A tryptophan on a β-strand was the most distinctive residue of this binding site, offering a broad aromatic ring to lean against and a backbone available for hydrogen bonding. It belonged to a type II toxin-antitoxin system PemK/MazF family toxin from Actinomycetes, the target of a 94-residue helical minibinder. All structures and outcomes here came from computational predictions assessed at the interface, and none was measured.

Target sequence: MPRYGEIWTVGHPADPEILPRVPHLVISGDLYNDAGLGAIVVEIDPNQLRAPELHQPIPGLGTAMLDRLAWYPQNWLREHVGELPDERHDEITRLVRNLIGNA

Starting binder sequence: SEEEFAEALEKKAEKFGLTAEGLMALLEIILLILKVEDEEEQRKIIDQIKSIVEKFGITPEHIVKVQEKVQEEMLEALENGETYYEAMERFVMS

Backbone model:
Amino acid sequence: MPRYGEIWTVGHPADPEILPRVPHLVISGDLYNDAGLGAIVVEIDPNQLRAPELHQPIPGLGTAMLDRLAWYPQNWLREHVGELPDERHDEITRLVRNLIGNA
Amino acid sequence: SEEEFAEALEKKAEKFGLTAEGLMALLEIILLILKVEDEEEQRKIIDQIKSIVEKFGITPEHIVKVQEKVQEEMLEALENGETYYEAMERFVMS
């Protein structure tokens, strides 16, 4: 079961060619994740760092693309490959909410 | 026009194996994902997604493939100062 701040590879459980198994950072909360539908995630891109407010470095894995929100069902989260350090949780949450909120 | 949009919607939906109504419902799911704010609202959103998925036979593959294409349009909309609804209209009409 995915938790906020966990980093998982994402891929189709039966056909990996439908979606590449790349890392994604879980940004949905425990209530959402425990509902059993899936998780809201952001893609981690190994090379992208364009706008620091939207693109956050994850040492060892790449850049979390906070403007690339996606949903995946729970069973498409394949391998747990890392975690966002606890000290970064508040800032990442704030940045994601600013992207979703009205200007 | 409304008629042009309806024709484009049917054509686009066929590409994903959906009815026009099914694709519109799926686009609503994508918008609902973006509006998660508090626990009470999250529960309502989860229930809406479950209802829509069941009613229109929407698969996870439908959601993932369509959200990928809509995301490209949403990124362009951000650059141009457009709304998410304008991005979805552009996706449908493209």

At the start, binder helix 2 met the target's Ile40, Leu69 and that tryptophan, Trp71. Helix 3 covered target Leu31, Tyr32, Ala35 and Leu37, while helix 4 followed the target from Asp67 to Trp76. Each round mutated the best design so far and was compared with it.

Round 1 combined Leu34→Met, Glu61→Asp and Ile63→Tyr, and ranked far worse. Binder Leu34 had rested on target Leu69, Glu61 had hydrogen-bonded to target His12 and touched Trp76, and Ile63 had met target Trp71. The variant could not be placed reliably on the target, and no single mutation could be blamed.

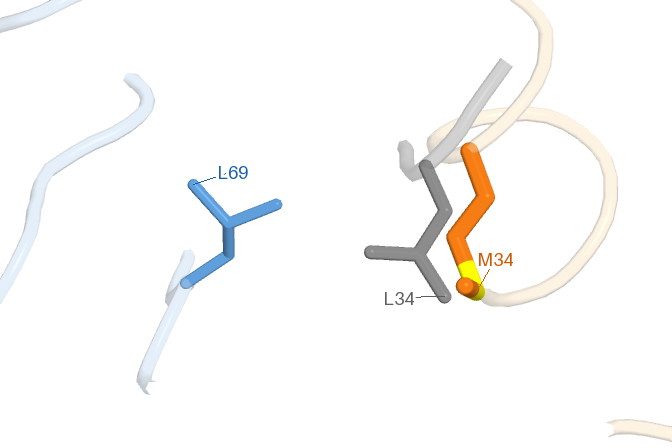
Leu34→Met near target Leu69, with the variant laid onto the earlier pose, the old side chain in gray, the new one in orange and the target in blue. In every panel, a dashed line is a polar contact in that particular model; some don't hold up in repeat predictions, and the text doesn't count them.

In round 2, Ile46→Ala ranked worse. This helix 3 isoleucine had nestled among target Tyr32, Ala35 and Leu37. Alanine's lone methyl group probably covered too little of that hydrophobic patch, although the prediction gave no dependable arrangement to confirm it.

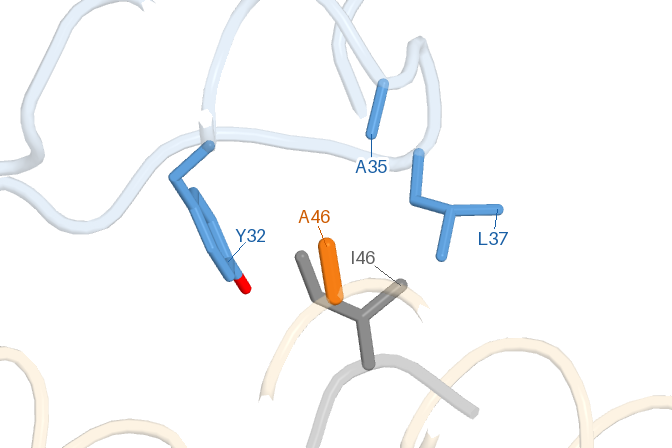
Ile46→Ala with target Tyr32, Ala35 and Leu37.

Glu39→Gln, in round 3, left the ranking about the same. The helix 3 glutamate had lain against target Leu31, which glutamine only grazed. A leucine offers no partner for a charge, which may be why neutralizing this one mattered little. The mutation was not kept.

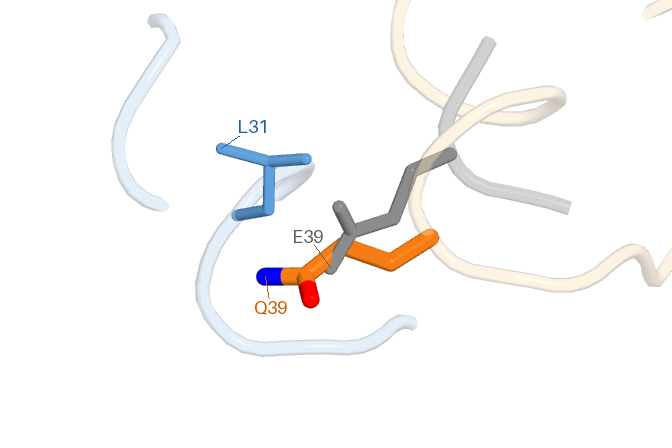
Glu39→Gln beside target Leu31.

Round 4 tried Glu61→Trp, which was expected to hurt. The helix 4 glutamate had hydrogen-bonded to target His12 while touching Trp76. An indole is much bulkier and cannot accept a hydrogen bond as a carboxylate does. That was a plausible cause, though the variant's placement was uncertain.

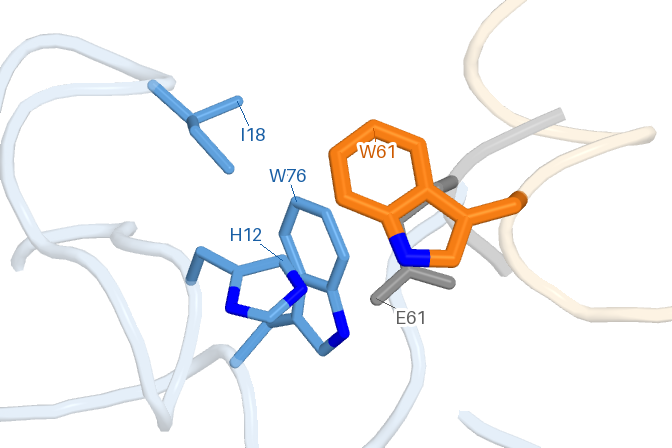
Glu61→Trp with target His12, Ile18 and Trp76.

With Leu34→Ser in round 5, the design ranked worse. The helix 2 leucine had made a nonpolar contact with target Leu69, and the variant found no convincing position. A short, polar serine was presumably a poor substitute against a hydrocarbon surface.

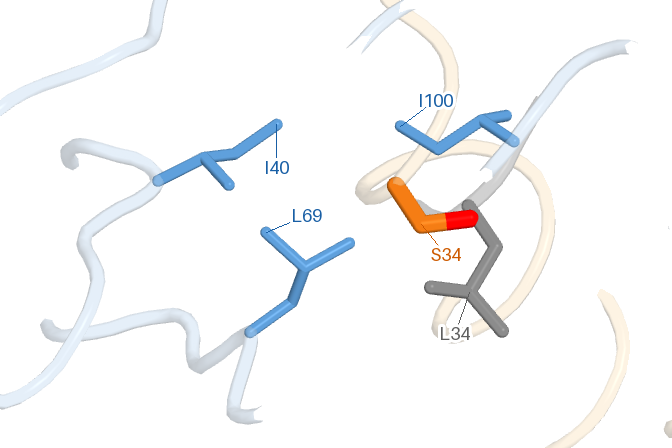
Leu34→Ser with target Ile40, Leu69 and Ile100.

Round 6 brought together Ile46→Phe, Lys50→Ala and Glu61→Lys, and ranked far worse. Binder Ile46 and Lys50 had both touched target Leu37, and Glu61 had bonded to target His12. Crowding at position 46, lost coverage at 50 or charge reversal at 61 could each have contributed, but no trustworthy complex emerged to show which.

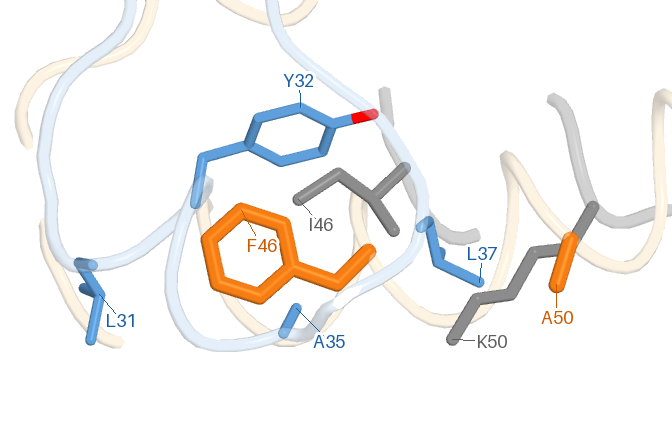
Ile46→Phe and Lys50→Ala with target Leu31, Tyr32, Ala35 and Leu37.

Glu39→Phe, the mutation in round 7, was expected to hurt. An aromatic ring might seem a better neighbor than glutamate for target Leu31, yet the binder no longer had a well-defined placement. Since glutamine had been tolerated, the ring's bulk or lack of polarity was a likelier problem than the missing charge.

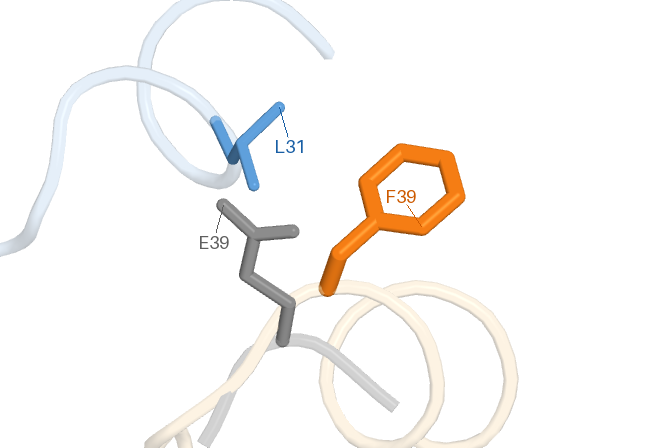
Glu39→Phe beside target Leu31.

Round 8 introduced Val36→Arg, Glu61→Ala and Leu75→Tyr, which together ranked worse. Binder Val36, in a loop, had no consistent partner, whereas Glu61 had met target His12 and Trp76, and Leu75 had touched target Asp67. The new contacts were too uncertain to explain the result. The starting sequence remained the best design so far.

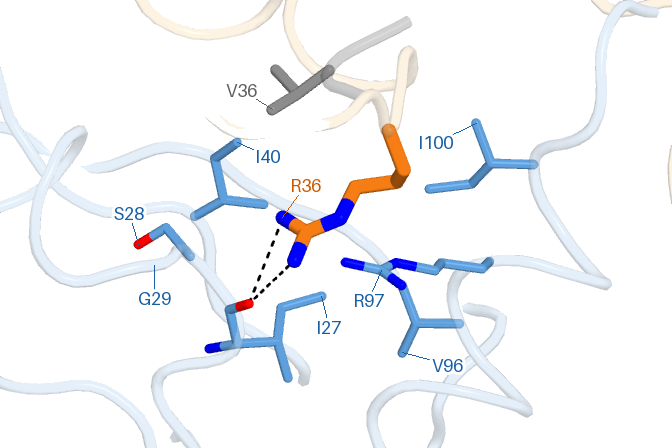
Val36→Arg with target residues including Ile27, Ser28, Val96, Arg97 and Ile100.

In round 9, Ile63→Met, Gln71→Lys and Met74→Arg ranked far better. All lay on helix 4. Binder Met63 preserved the contact with target Trp71, while Lys71 gave up the glutamine's contact with target Arg68. Binder Arg74 reached target Leu69 and hydrogen-bonded to its backbone, where methionine had made no lasting contact. Arginine's length and hydrogen-bond donors suit it to an exposed carbonyl.

The whole binder also shifted. Its Ile30 met target Ile40, its Leu31 met target Ile100, and its Ile33 moved from target Ile40 and Trp71 to Tyr32, while its Glu61 left target Trp76. The gain may have owed much to this repositioning and could not be assigned to one mutation. All three were carried forward.

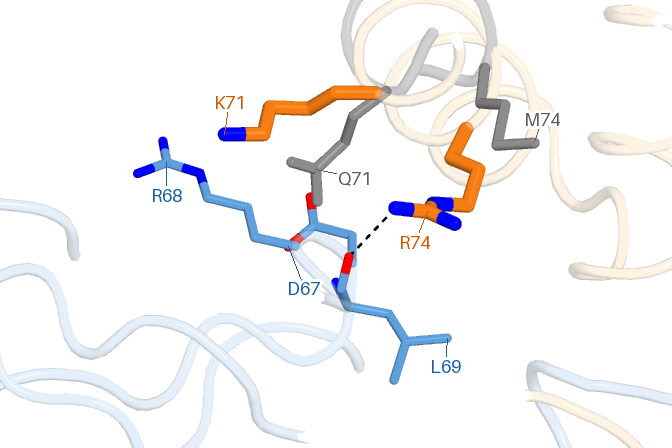
Met74→Arg and Gln71→Lys with target Asp67, Arg68 and Leu69.

Round 10 tested Leu34→Ala, and it ranked far worse. By now the leucine sat among target Ile27, Ser28, Ile40, Leu69 and Ile100, with its backbone hydrogen-bonded to target Arg97. Alanine retained only Ile100, and binder Lys35 and Thr83 lost contacts near the target's C-terminus. Together with the serine result, this suggested that the pocket needed a sizable hydrophobic side chain.

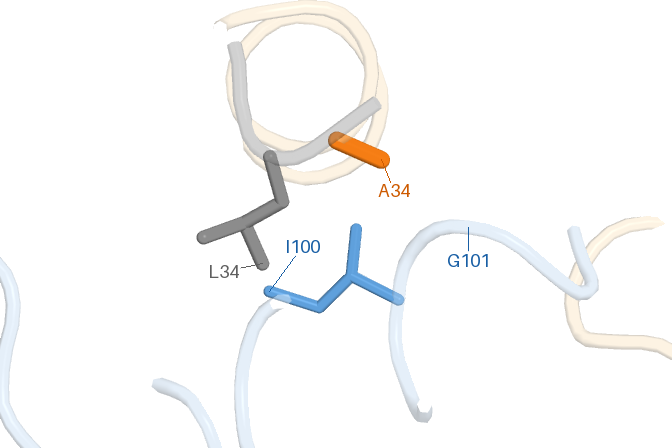
Leu34→Ala near target Ile100 and Gly101, with the old binder laid onto the new pose.

Gln67→Ser, in round 11, was expected to help and was kept. Like the glutamine, this helix 4 serine touched target Ala70 and Trp71 and hydrogen-bonded to the Trp71 backbone. A shorter side chain may make the same bond while giving up less freedom of movement. Elsewhere, binder Lys35 gained hydrogen bonds to target Arg97 and Asn102, and Ile49 reached target Tyr32, although binder Arg74 no longer pressed against target Leu69.

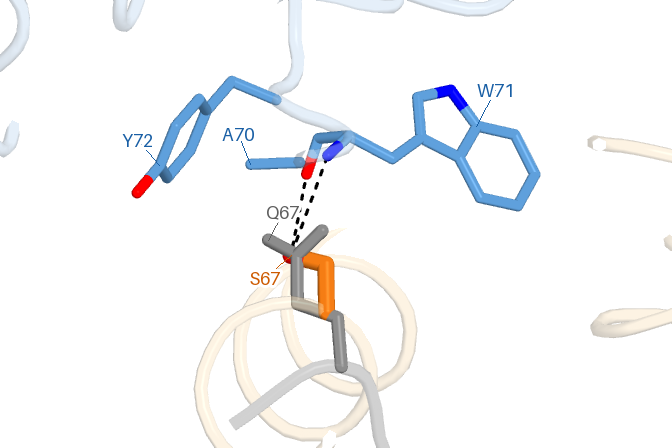
Gln67→Ser with target Ala70, Trp71 and Tyr72.

In round 12, Lys35→Phe ranked far worse. The helix 2 lysine had touched target Ile100 and hydrogen-bonded to Asn102, to the Gly101 backbone and, through its own backbone, to Arg97. Phenylalanine lay against Ile100 and Gly101 with none of those bonds. Putting a bulky ring where this polar network had been probably accounted for the drop.

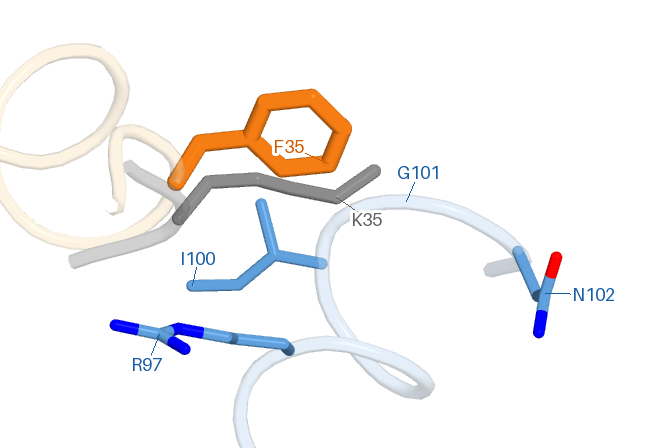
Lys35→Phe with target Arg97, Ile100, Gly101 and Asn102.

Round 13 combined Glu37→Arg, Ile49→Tyr and Arg74→Tyr, a set expected to hurt greatly. Binder Glu37, in a loop, had formed a salt bridge with target Arg97. Binder Ile49 had covered target Tyr32 and Leu37, and Arg74 had skimmed target Asp67 through Leu69. Repulsion between the new arginine and Arg97 was a reasonable suspect, but the mutations were not separated and the complex was poorly defined.

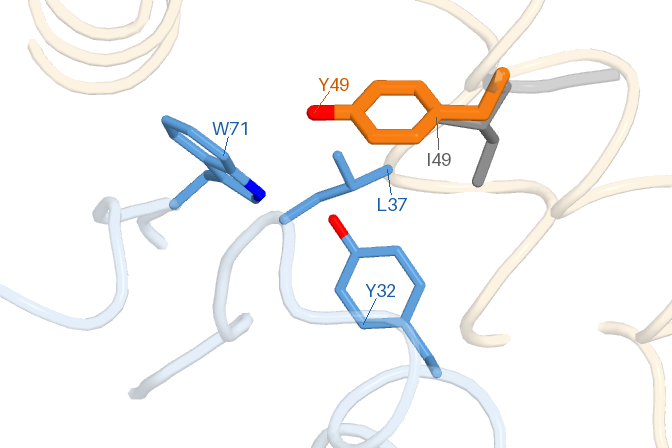
Ile49→Tyr with target Tyr32, Leu37 and Trp71.

Ile33→Gln ranked worse in round 14. On helix 2, glutamine kept the isoleucine's contact with target Tyr32, added a hydrogen bond to it and reached target Ile40. However, binder Ile30, Leu31 and Leu34 lost contact with target Ile40, Ile100 and Ile27, respectively. Those losses, and perhaps the cost of burying an amide, seemed to outweigh the new bond and the contacts gained by binder Val36 and Ile46.

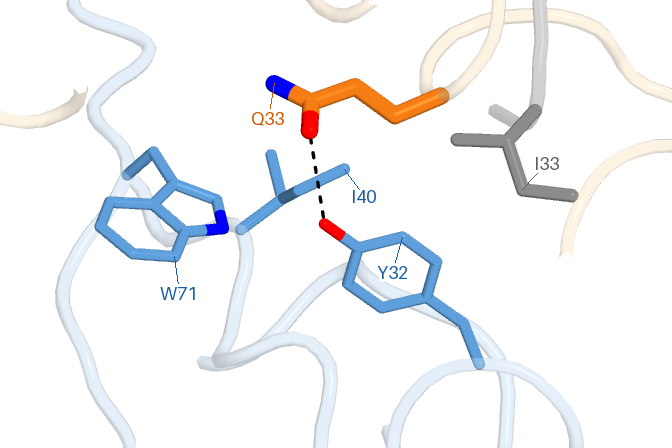
Ile33→Gln with target Tyr32, Ile40 and Trp71.

Round 15 tried Ile30→Pro, which ranked better and was carried forward. Isoleucine had touched target Ile40, whereas proline touched both Ile40 and Trp71. Binder Ile29 also reached target Trp71, Ile33 regained target Ile40, and Met63 met target Tyr72, though binder Leu31 and Leu34 drew away from target Ile100. Proline usually disturbs a helix, but here its compact ring may have let helix 2 settle closer to the tryptophan.

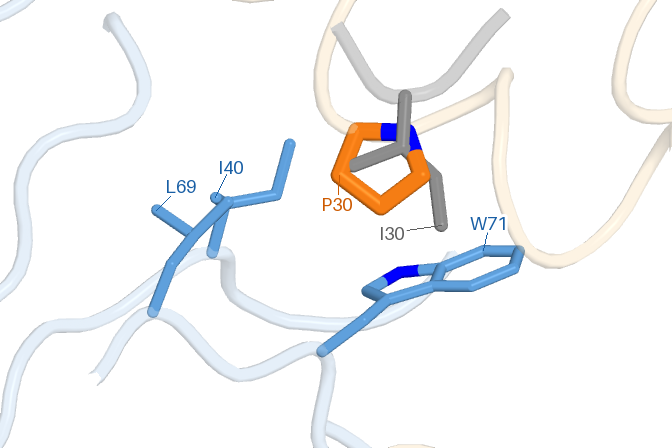
Ile30→Pro with target Ile40, Leu69 and Trp71.

Met63→Arg made no appreciable difference in round 16. Methionine had lain against target Trp71, Tyr72 and Pro73. Arginine stayed on Trp71 and hydrogen-bonded to the backbones of target Leu37 and Tyr72, apparently an even trade of nonpolar contact for polar bonds. Methionine was retained.

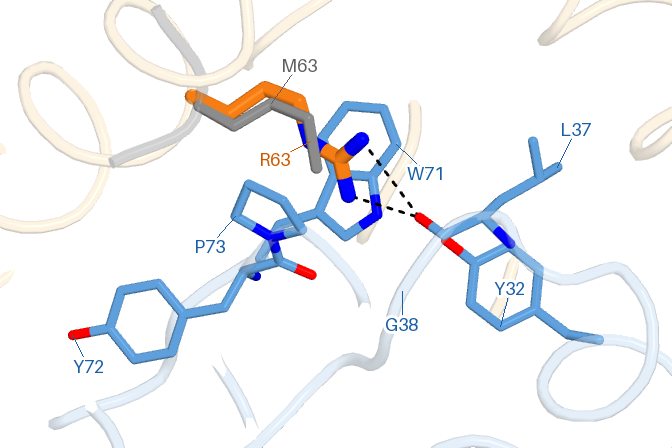
Met63→Arg with target residues including Leu37, Trp71, Tyr72 and Pro73.

In round 17, Lys35→Ala, Ile52→Leu and Leu75→Ala were together expected to help, and all were kept. Binder Lys35 had by then only its contact with target Ile100, so it had no hydrogen bonds to the target left to lose, and alanine just brushed Ile100 and Arg97. Position 52, on helix 3, had no steady partner before or after. On helix 4, Ala75 sat against target Asp67 and Arg68, where leucine had only grazed Asp67.

Binder Pro30 and Glu79 also reached target Leu69 and Leu54, respectively, while some contacts lapsed, including that of binder Leu34 with target Leu69. Smaller side chains may have allowed a closer approach, but none of these mutations was tested alone.

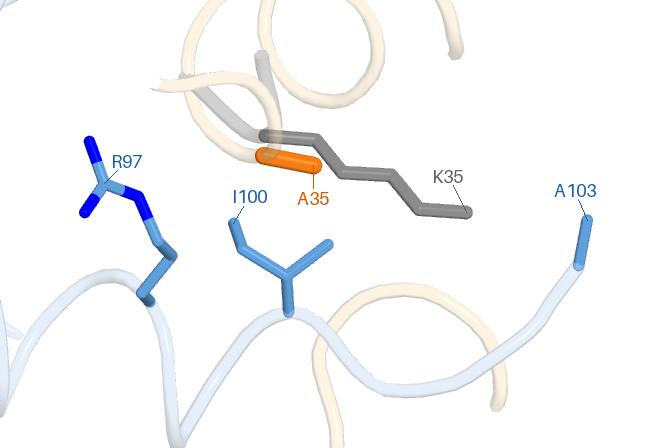
Lys35→Ala with target Arg97, Ile100 and Ala103.

Round 18 introduced Leu26→His and ranked about level with the best design so far. Either side chain reached target Trp71 from helix 2, suggesting that an imidazole ring could cover it about as well as leucine. Other contacts came and went, and the mutation was not adopted.

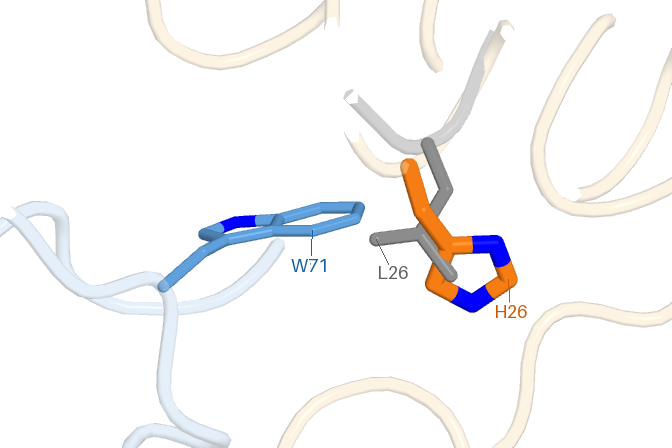
Leu26→His beside target Trp71.

The best design overall came from round 17. It carried Ile30→Pro, Lys35→Ala, Ile52→Leu, Ile63→Met, Gln67→Ser, Gln71→Lys, Met74→Arg and Leu75→Ala. It ranked far better than the start, and its interface was predicted with confidence.

Final binder sequence: SEEEFAEALEKKAEKFGLTAEGLMALLEIPLLILAVEDEEEQRKIIDQIKSLVEKFGITPEHMVKVSEKVKEERAEALENGETYYEAMERFVMS

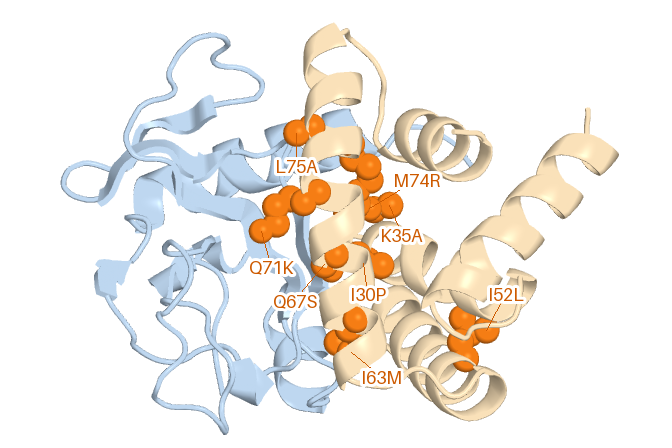
The final complex, with the target in pale blue, the binder in pale orange and side chains that differ from the start as orange spheres.

Against this target, the predictions favored a mostly nonpolar rim around Trp71, formed by binder Leu26, Ile29, Pro30 and Met63, with histidine tolerated at 26 and arginine at 63. They favored leucine at binder position 34, against target Ile27, Ile40 and Ile100, and isoleucines at 33 and 46, beside target Tyr32. Along helix 4, they preferred a small hydrogen-bonding serine at 67. Met63, Lys71 and Arg74 were supported only as a group, as were the alanines at 35 and 75 with Leu52.

The favored model also paired charges around this core: binder Glu37 with target Arg97, Glu68 with target Arg21, Lys71 with target Glu43, and Glu79 with target Arg50. Binder Tyr84 and Tyr85 held the target's C-terminal stretch through nonpolar contacts and backbone hydrogen bonds, though neither was ever mutated.

The predictions disfavored shrinking binder positions 34 or 46, placing a polar glutamine at 33, and introducing large aromatic side chains at 35, 39 or 61. On the whole they appeared to reward a close fit across the interface, and an added hydrogen bond did not improve the ranking when it came at the expense of that fit.